# Side-chain replacements in a minibinder for a Panacea domain protein

The target is the antitoxin SocA-like Panacea domain-containing protein.

Target sequence: MYDVLKIVNWMRVKNKAELIENENAEELTQMKAMKLLYYVQGVSLVYLKHRMFPDDILAWKYGPAVSKVHQKYQGQREIVGEVSENDIDDYNELSANSRVNNVLNTVWDTFGYMSASQLLKQTHKESPWKNTKQSEVITDDEMKKYFSKIVSE

Starting binder: GLEEEIDAFLEVVLEFLDEEPGKTNAELEALITSFWYLGFWFQDFRQEAKGSLDSPENQARLKAFRDEFNFLRERITDAARRVLQ

The two are predicted to dock like this:
Amino acid sequence: MYDVLKIVNWMRVKNKAELIENENAEELTQMKAMKLLYYVQGVSLVYLKHRMFPDDILAWKYGPAVSKVHQKYQGQREIVGEVSENDIDDYNELSANSRVNNVLNTVWDTFGYMSASQLLKQTHKESPWKNTKQSEVITDDEMKKYFSKIVSE
Amino acid sequence: GLEEEIDAFLEVVLEFLDEEPGKTNAELEALITSFWYLGFWFQDFRQEAKGSLDSPENQARLKAFRDEFNFLRERITDAARRVLQ
Repeated sequence: MYDVLKIVNWMRVKNKAELIENENAEELTQMKAMKLLYYVQGVSLVYLKHRMFPDDILAWKYGPAVSKVHQKYQGQREIVGEVSENDIDDYNELSANSRVNNVLNTVWDTFGYMSASQLLKQTHKESPWKNTKQSEVITDDEMKKYFSKIVSE
Repeated sequence: GLEEEIDAFLEVVLEFLDEEPGKTNAELEALITSFWYLGFWFQDFRQEAKGSLDSPENQARLKAFRDEFNFLRERITDAARRVLQ
């Protein structure tokens, strides 16, 4: 398992590359990062057979959330900014593990094009969020049930 | 109060997105995203201001939230009507 903030740094580096390539690319936001982390954890529970990060996914009013990420970026909408040497080190560490890298890129390629608004709408319709009382933990079992249907192979 | 109004409009926006899935554009998406963050930050404000809402600083912040909500609700409503024409 990895510190969830390392995974966010992977996303920040990934999106920074997109922003450099395409001036119309949108900067990754706190809300979108937390939705993508929900998908990372769900896919990890099915594909890797364990959590990617130890943090719980919470069923907040505005969709799945990760408390540590919210605290780190409290008050911030966009979270990429300047990418540091440490951020690149985190990206390289995660990318060097082929199974971890496969999960991260699969989630990014599948859901990363979607806006925060689209992800909020989608996650509100998915059983893990719907079946969890507001502010409570979305369980590994709820995520495994749902993502087993979604993950091909 | 303001929280109840924000929650009611959240439901309106989610229903619109569900019923009219192909009826958004870049302007409407940007406005809706700003509204998501307004609601998100308002929840943070409520926790921070718990027990001190009467202070002049927190009353000014509450007014700012109210003004921004009114602005976004009007802009989203107008943009959604244009998309449906």

All structures and binding outcomes here are computed predictions, not measurements.

## Arginine in place of Asp44

Problem: Asp44, on the binder's second helix, hydrogen-bonds to target His70. How does arginine fare there?

Solution: It is strongly disfavored by the calculation, and the starting binder remains the current lead. No reliable complex emerges, but a long, positive side chain probably cannot reproduce aspartate's bond.

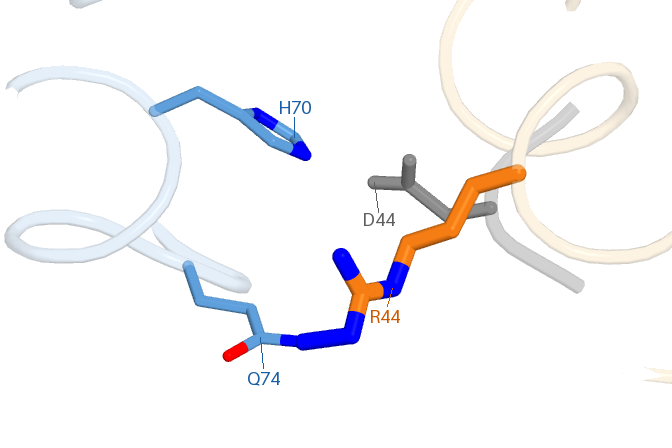
Arginine (orange) in place of binder Asp44 (gray), with target His70 and Gln74 in blue. Only one of the repeated predictions is pictured each time, with dashes for its possible hydrogen bonds; the text follows the consensus of the predictions, so the two can differ.

## Tryptophan in place of Pro21, aspartate in place of Phe40, asparagine in place of Trp41

Problem: Binder Pro21 lies in a loop without a steady partner. Phe40 rests against target Met31, Met34, Trp60 and His70, and binder Trp41 against target Gly75. What happens when all three change?

Solution: The candidate underperforms in silico, and its placement is uncertain. Losing two aromatic side chains plausibly costs hydrophobic contact, though no single replacement can be blamed.

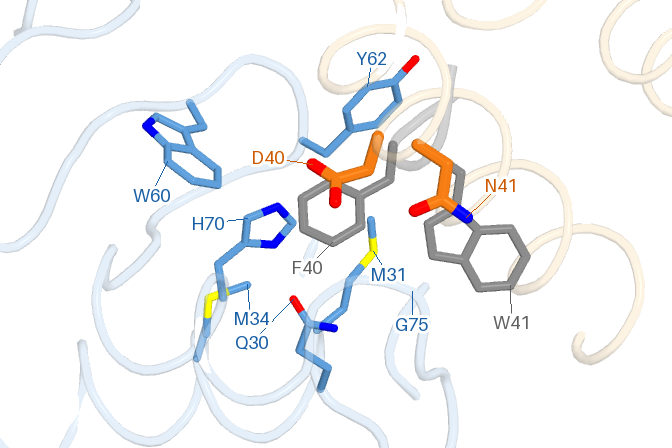
Aspartate and asparagine in place of binder Phe40 and Trp41, near target Met31, Trp60 and Gly75.

## Glutamate in place of Asp7, proline in place of Tyr37, tyrosine in place of Phe40

Problem: Binder Asp7 forms a salt bridge with target Lys61, while binder Phe40 occupies a largely hydrophobic patch. Binder Tyr37 touches target Thr29, Met31 and Arg77, hydrogen-bonding to Thr29 and the backbone of Gln30 and Met31. Does this trio help?

Solution: Predicted binding falls sharply, with no dependable pose. Proline may be responsible, since it disrupts helices and cannot supply tyrosine's bonds.

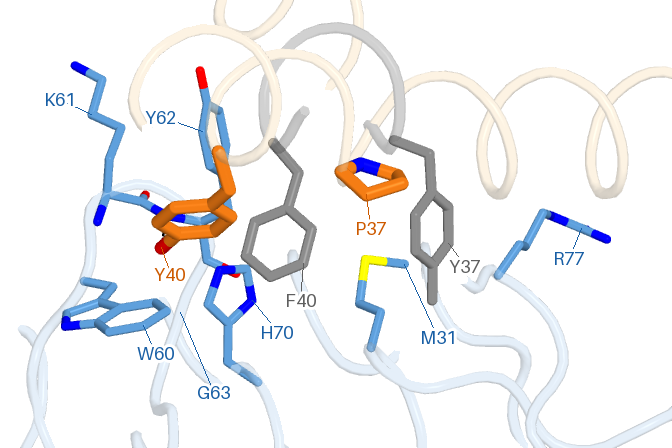
Proline and tyrosine in place of binder Tyr37 and Phe40, near target Met31, Trp60 and Arg77.

## Glutamate in place of Asp18, valine in place of Thr33, phenylalanine in place of Tyr37

Problem: Binder Asp18 pairs with target Lys125, and binder Thr33 grazes target Arg77 and Ser117. Binder Tyr37 bonds through its hydroxyl. What do three conservative replacements do?

Solution: Together they are disfavored by the calculation. The missing tyrosine hydroxyl is a reasonable suspect, but there is no trustworthy structure to check.

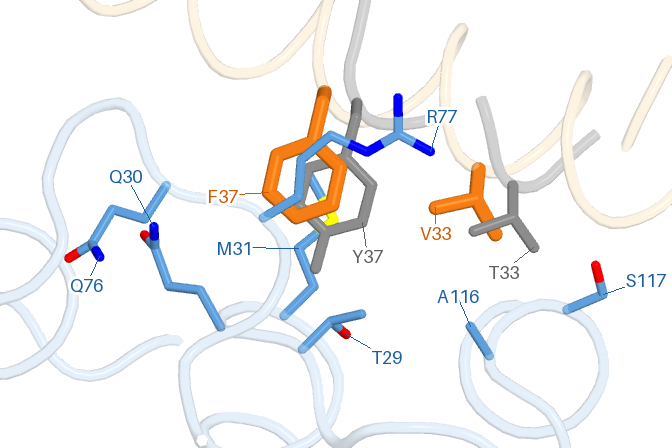
Valine and phenylalanine in place of binder Thr33 and Tyr37, near target Thr29, Arg77 and Ser117.

## Glutamine in place of Leu17, arginine in place of Gly39

Problem: The backbone of binder Leu17 hydrogen-bonds to target Lys121, and binder Gly39 lightly touches target Tyr62. Do polar side chains suit these sites?

Solution: The pair underperforms badly in silico and cannot be placed reliably. Arginine may crowd a space that glycine leaves open.

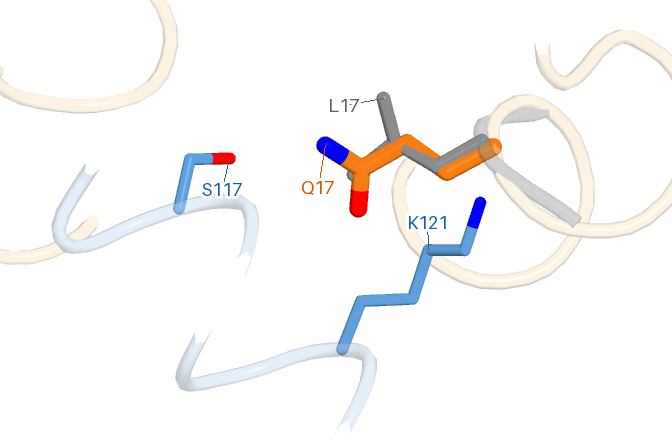
Glutamine in place of binder Leu17, overlaid on the earlier pose beside target Ser117 and Lys121.

## Methionine in place of Phe40

Problem: Binder Phe40 meets target Met31, Met34, Trp60 and His70. How does a flexible chain compare with the ring?

Solution: Methionine is predicted to boost binding, and this candidate becomes the current lead. It contacts target Met31, Trp60 and Tyr62, while binder Leu14 and Asp44 settle against target His124 and His70, respectively. A pliable hydrophobic chain may let both helices seat better.

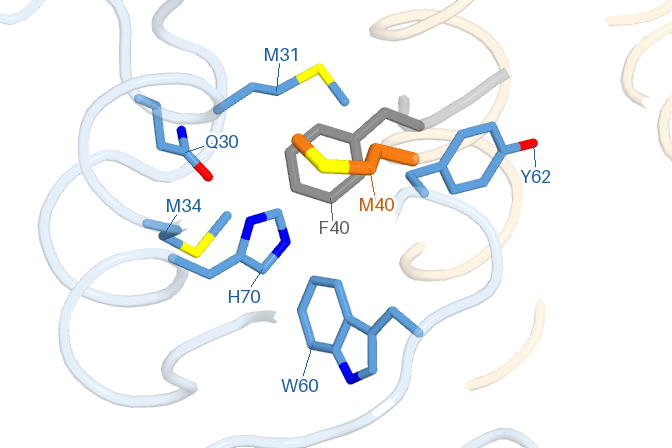
Methionine in place of binder Phe40, among target Met31, Met34, Trp60, Tyr62 and His70.

## Aspartate in place of Tyr37

Problem: Binder Tyr37 bonds to target Thr29 and the Met31 backbone, and leans on Met31 and Arg77. Can an acid make use of that arginine?

Solution: The candidate underperforms the current lead in silico. Aspartate forms a salt bridge with target Arg77, which apparently does not repay the lost hydrogen bonds and Met31 contact.

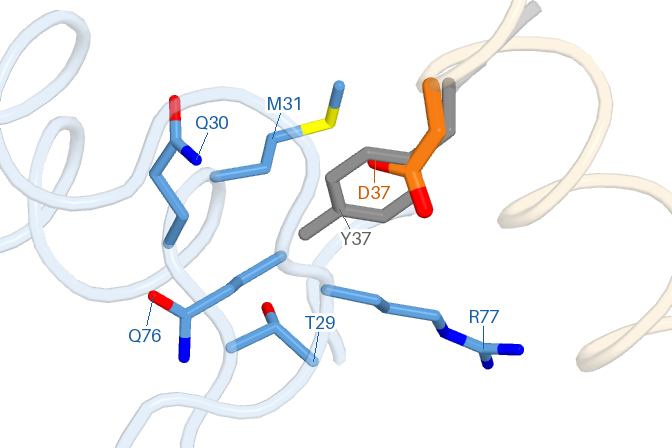
Aspartate in place of binder Tyr37, with target Thr29, Met31 and Arg77.

## Asparagine in place of Tyr37

Problem: Binder Tyr37 spans target Thr29, Met31 and Arg77. What about a neutral amide?

Solution: The calculation strongly disfavors it. Asparagine only brushes target Met31 and Arg77, and binder Ser34 loses its bond to that arginine. The amide seems too short for tyrosine's partners and has no charge to compensate.

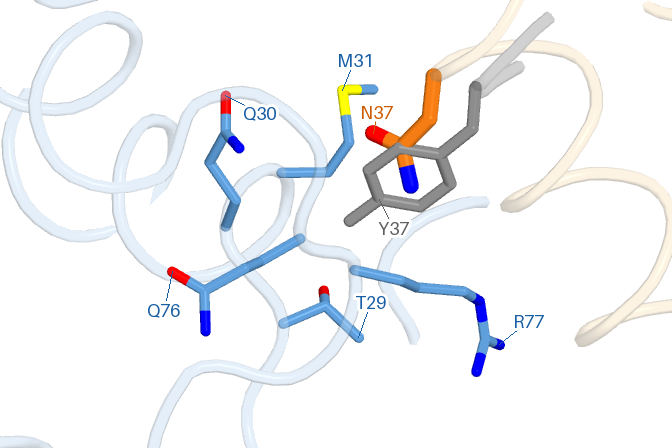
Asparagine in place of binder Tyr37, with target Thr29, Met31 and Arg77.

## Phenylalanine in place of Leu10, leucine in place of Trp36

Problem: Binder Leu10 touches target Lys61 and Tyr62. Binder Trp36 lies against target Met31, Tyr62 and Leu120 and bonds to Ser117. What if one grows while the other shrinks?

Solution: The combination outperforms in silico, and both replacements carry forward. Leucine keeps tryptophan's hydrophobic partners, and phenylalanine additionally reaches target Leu120. Binder Leu17 now meets target Ser117, perhaps using room that tryptophan vacates.

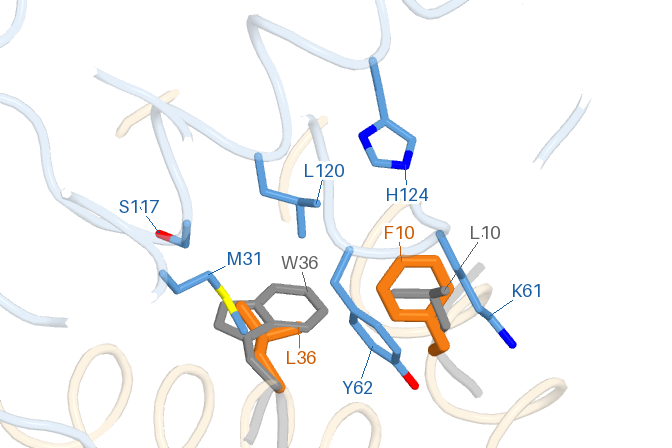
Phenylalanine and leucine in place of binder Leu10 and Trp36, near target Met31, Tyr62 and Leu120.

## Leucine in place of Glu29

Problem: Binder Glu29 hydrogen-bonds to target Ser115 and Ser117. Does a hydrophobic residue work here?

Solution: Leucine is predicted to diminish binding. It only skims target Ser117, and binder Asp18 loses its salt bridge to target Lys125. The serines likely need a hydrogen-bonding partner.

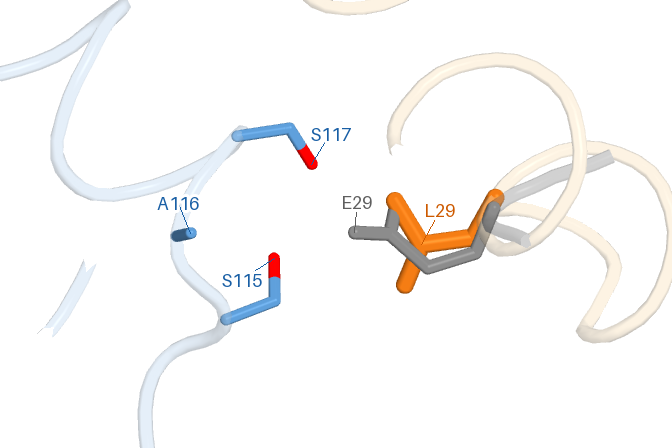
Leucine in place of binder Glu29, beside target Ser115, Ala116 and Ser117.

## Glutamate in place of Ala30, aspartate in place of Gln43

Problem: Binder Ala30 scarcely reaches target Arg77, and binder Gln43 rests on target Tyr62. What do two more acids bring?

Solution: This candidate is favored by the calculation and becomes the current lead. Glutamate forms a salt bridge with target Arg77, and aspartate with target Lys61. Charge matching probably explains the gain, though either pair could contribute more.

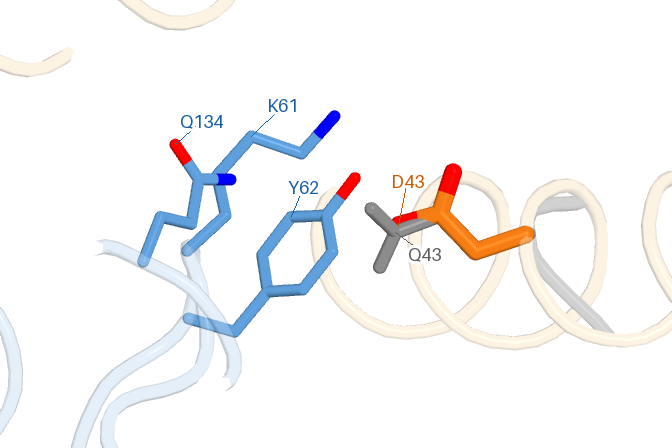
Aspartate in place of binder Gln43, near target Lys61 and Tyr62.

## Phenylalanine in place of Glu30, tryptophan in place of Tyr37

Problem: Binder Glu30 pairs with target Arg77, while binder Tyr37 bonds to target Thr29 and the adjoining backbone. How do bulkier residues fare?

Solution: They underperform in silico. Tryptophan touches target Gln30, Met31 and Arg77 without tyrosine's hydrogen bonds, and phenylalanine forfeits the salt bridge. Bulk seems a poor substitute for these polar links.

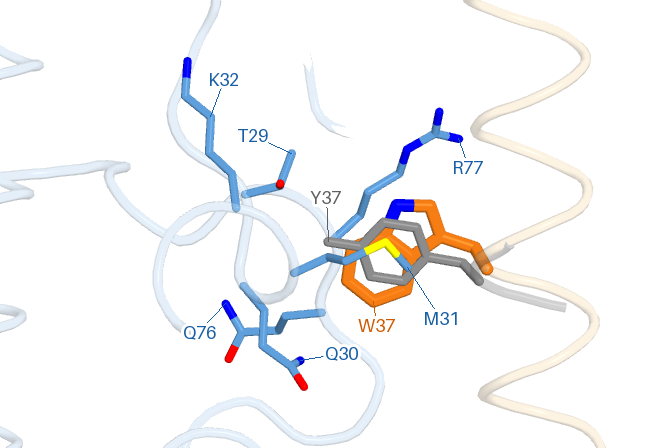
Tryptophan in place of binder Tyr37, near target Gln30, Met31 and Arg77.

## Leucine in place of Phe10

Problem: Binder Phe10 contacts target Lys61, Tyr62 and Leu120. What does returning to leucine do?

Solution: The return is predicted to boost binding and is kept. Leucine gives up target Leu120, but binder Leu14 and Leu17 gain contact with target His124 and Lys121, respectively, suggesting a better-seated first helix. The earlier paired gain may therefore have come from binder Leu36.

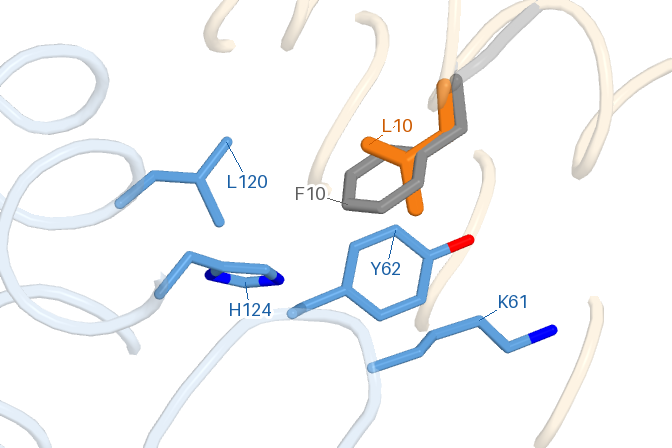
Leucine in place of binder Phe10, with target Lys61, Tyr62, Leu120 and His124.

## Serine in place of Thr33, proline in place of Asp43

Problem: Binder Thr33 sits against target Arg77, and binder Asp43 pairs with target Lys61. How does the second helix take these replacements?

Solution: The calculation disfavors them. Serine gains a hydrogen bond to target Arg77, but proline loses the salt bridge, and binder Glu29 loosens its hold on the target serines. Proline may also distort the helix.

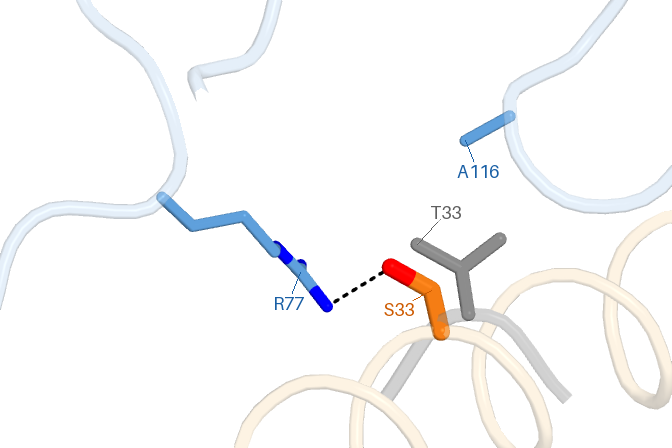
Serine in place of binder Thr33, near target Arg77 and Ala116.

## Glutamate in place of both Tyr37 and Asp44

Problem: Binder Tyr37 bonds to target Thr29, Gln30 and Met31, and binder Asp44 to target His70. Can glutamate serve at both sites?

Solution: Expected binding drops steeply. Binder Glu37 forms a salt bridge with target Arg77, and binder Glu44 bonds to target His70 and Gln74. Losing tyrosine's hydrogen bonds probably outweighs these additions.

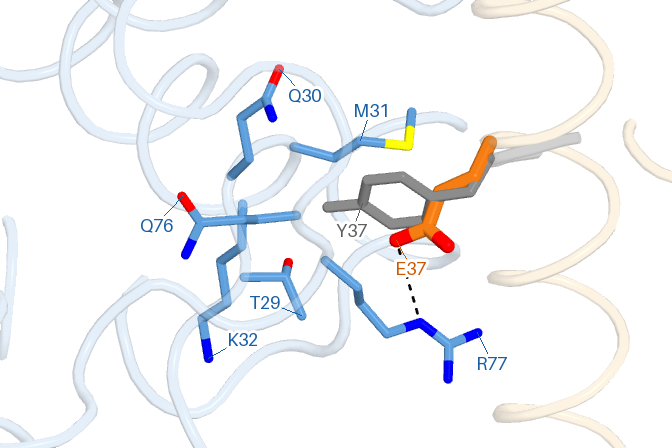
Glutamate in place of binder Tyr37, with target Thr29, Met31 and Arg77.

## Glutamate in place of Asp18, valine in place of Thr24, aspartate in place of Glu48

Problem: Binder Asp18 pairs with target Lys125, the binder's loop residue Thr24 has no steady partner, and binder Glu48 bonds to target Gln74. What is the net effect?

Solution: The candidate outperforms in silico and becomes the current lead. Glutamate keeps the salt bridge, valine grazes target Ser117, and aspartate loses the hydrogen bond. Binder Thr33 gains contact with target Ala116, but these shifts do not clearly explain the result.

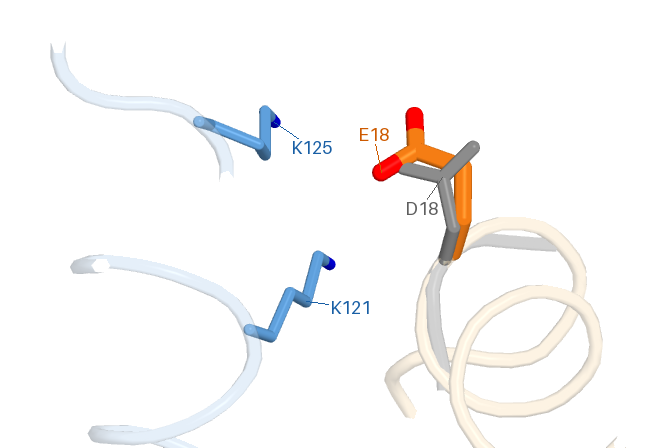
Glutamate in place of binder Asp18, near target Lys121 and Lys125.

## Phenylalanine in place of Leu17, isoleucine in place of Tyr37

Problem: Binder Leu17 lies against target Ser117 and Lys121, while binder Tyr37 retains its bonds around target Thr29. Do different hydrophobic shapes help?

Solution: They are heavily disfavored by the calculation. Phenylalanine keeps leucine's partners, and isoleucine touches target Met31 and Arg77 but makes no hydrogen bonds there, which is the likelier cost.

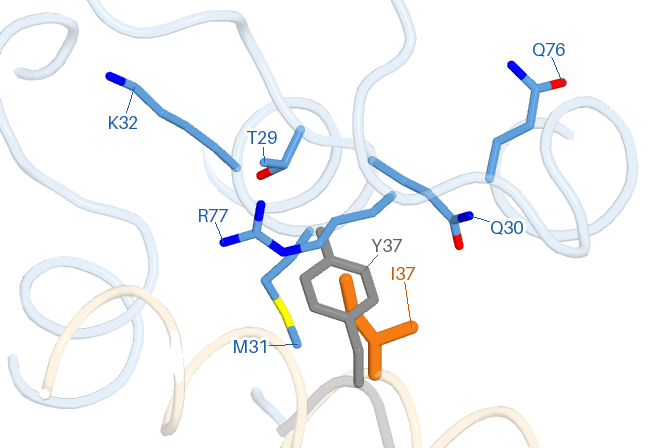
Isoleucine in place of binder Tyr37, with target Thr29, Met31 and Arg77.

## What this target wants from a binder

The best candidate overall carries Glu18, Val24, Glu30, Leu36, Met40, Asp43 and Asp48. It far outperforms the starting binder in silico, with a confidently predicted interface.

Final binder: GLEEEIDAFLEVVLEFLEEEPGKVNAELEELITSFLYLGMWFDDFRQDAKGSLDSPENQARLKAFRDEFNFLRERITDAARRVLQ

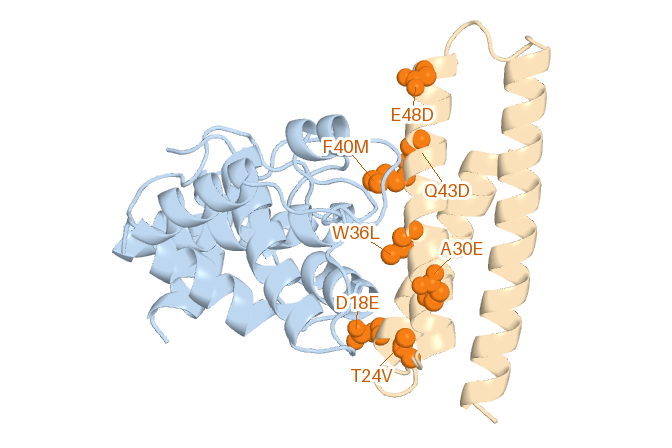
The final complex, with the target pale blue, the binder pale orange and side chains that differ from the start as orange spheres.

The predictions favor tyrosine at binder position 37, where it lies against target Met31 and Arg77 and bonds to Thr29 and the backbone of Gln30 and Met31. Every candidate replacing it falls behind, although only aspartate and asparagine are tested alone.

They also favor medium-sized hydrophobic side chains. Binder Leu36 and Met40 cover the patch formed by target Met31, Trp60, Tyr62 and Leu120, while binder Leu10, Leu14 and Leu17 seat the first helix. At positions 10 and 40, phenylalanine does less well.

Around this core, the favored design matches charges: binder Asp7 and Asp43 with target Lys61, binder Glu18 with target Lys125, and binder Glu30 with target Arg77. Binder Glu29 hydrogen-bonds to target Ser115 and Ser117, and binder Asp44 to target His70.

The calculations argue against leucine at binder position 29, arginine at 44, and trading Tyr37 for a salt bridge. Proline in the second helix and small polar residues at 40 and 41 also look unfavorable, though that evidence comes only from combined replacements.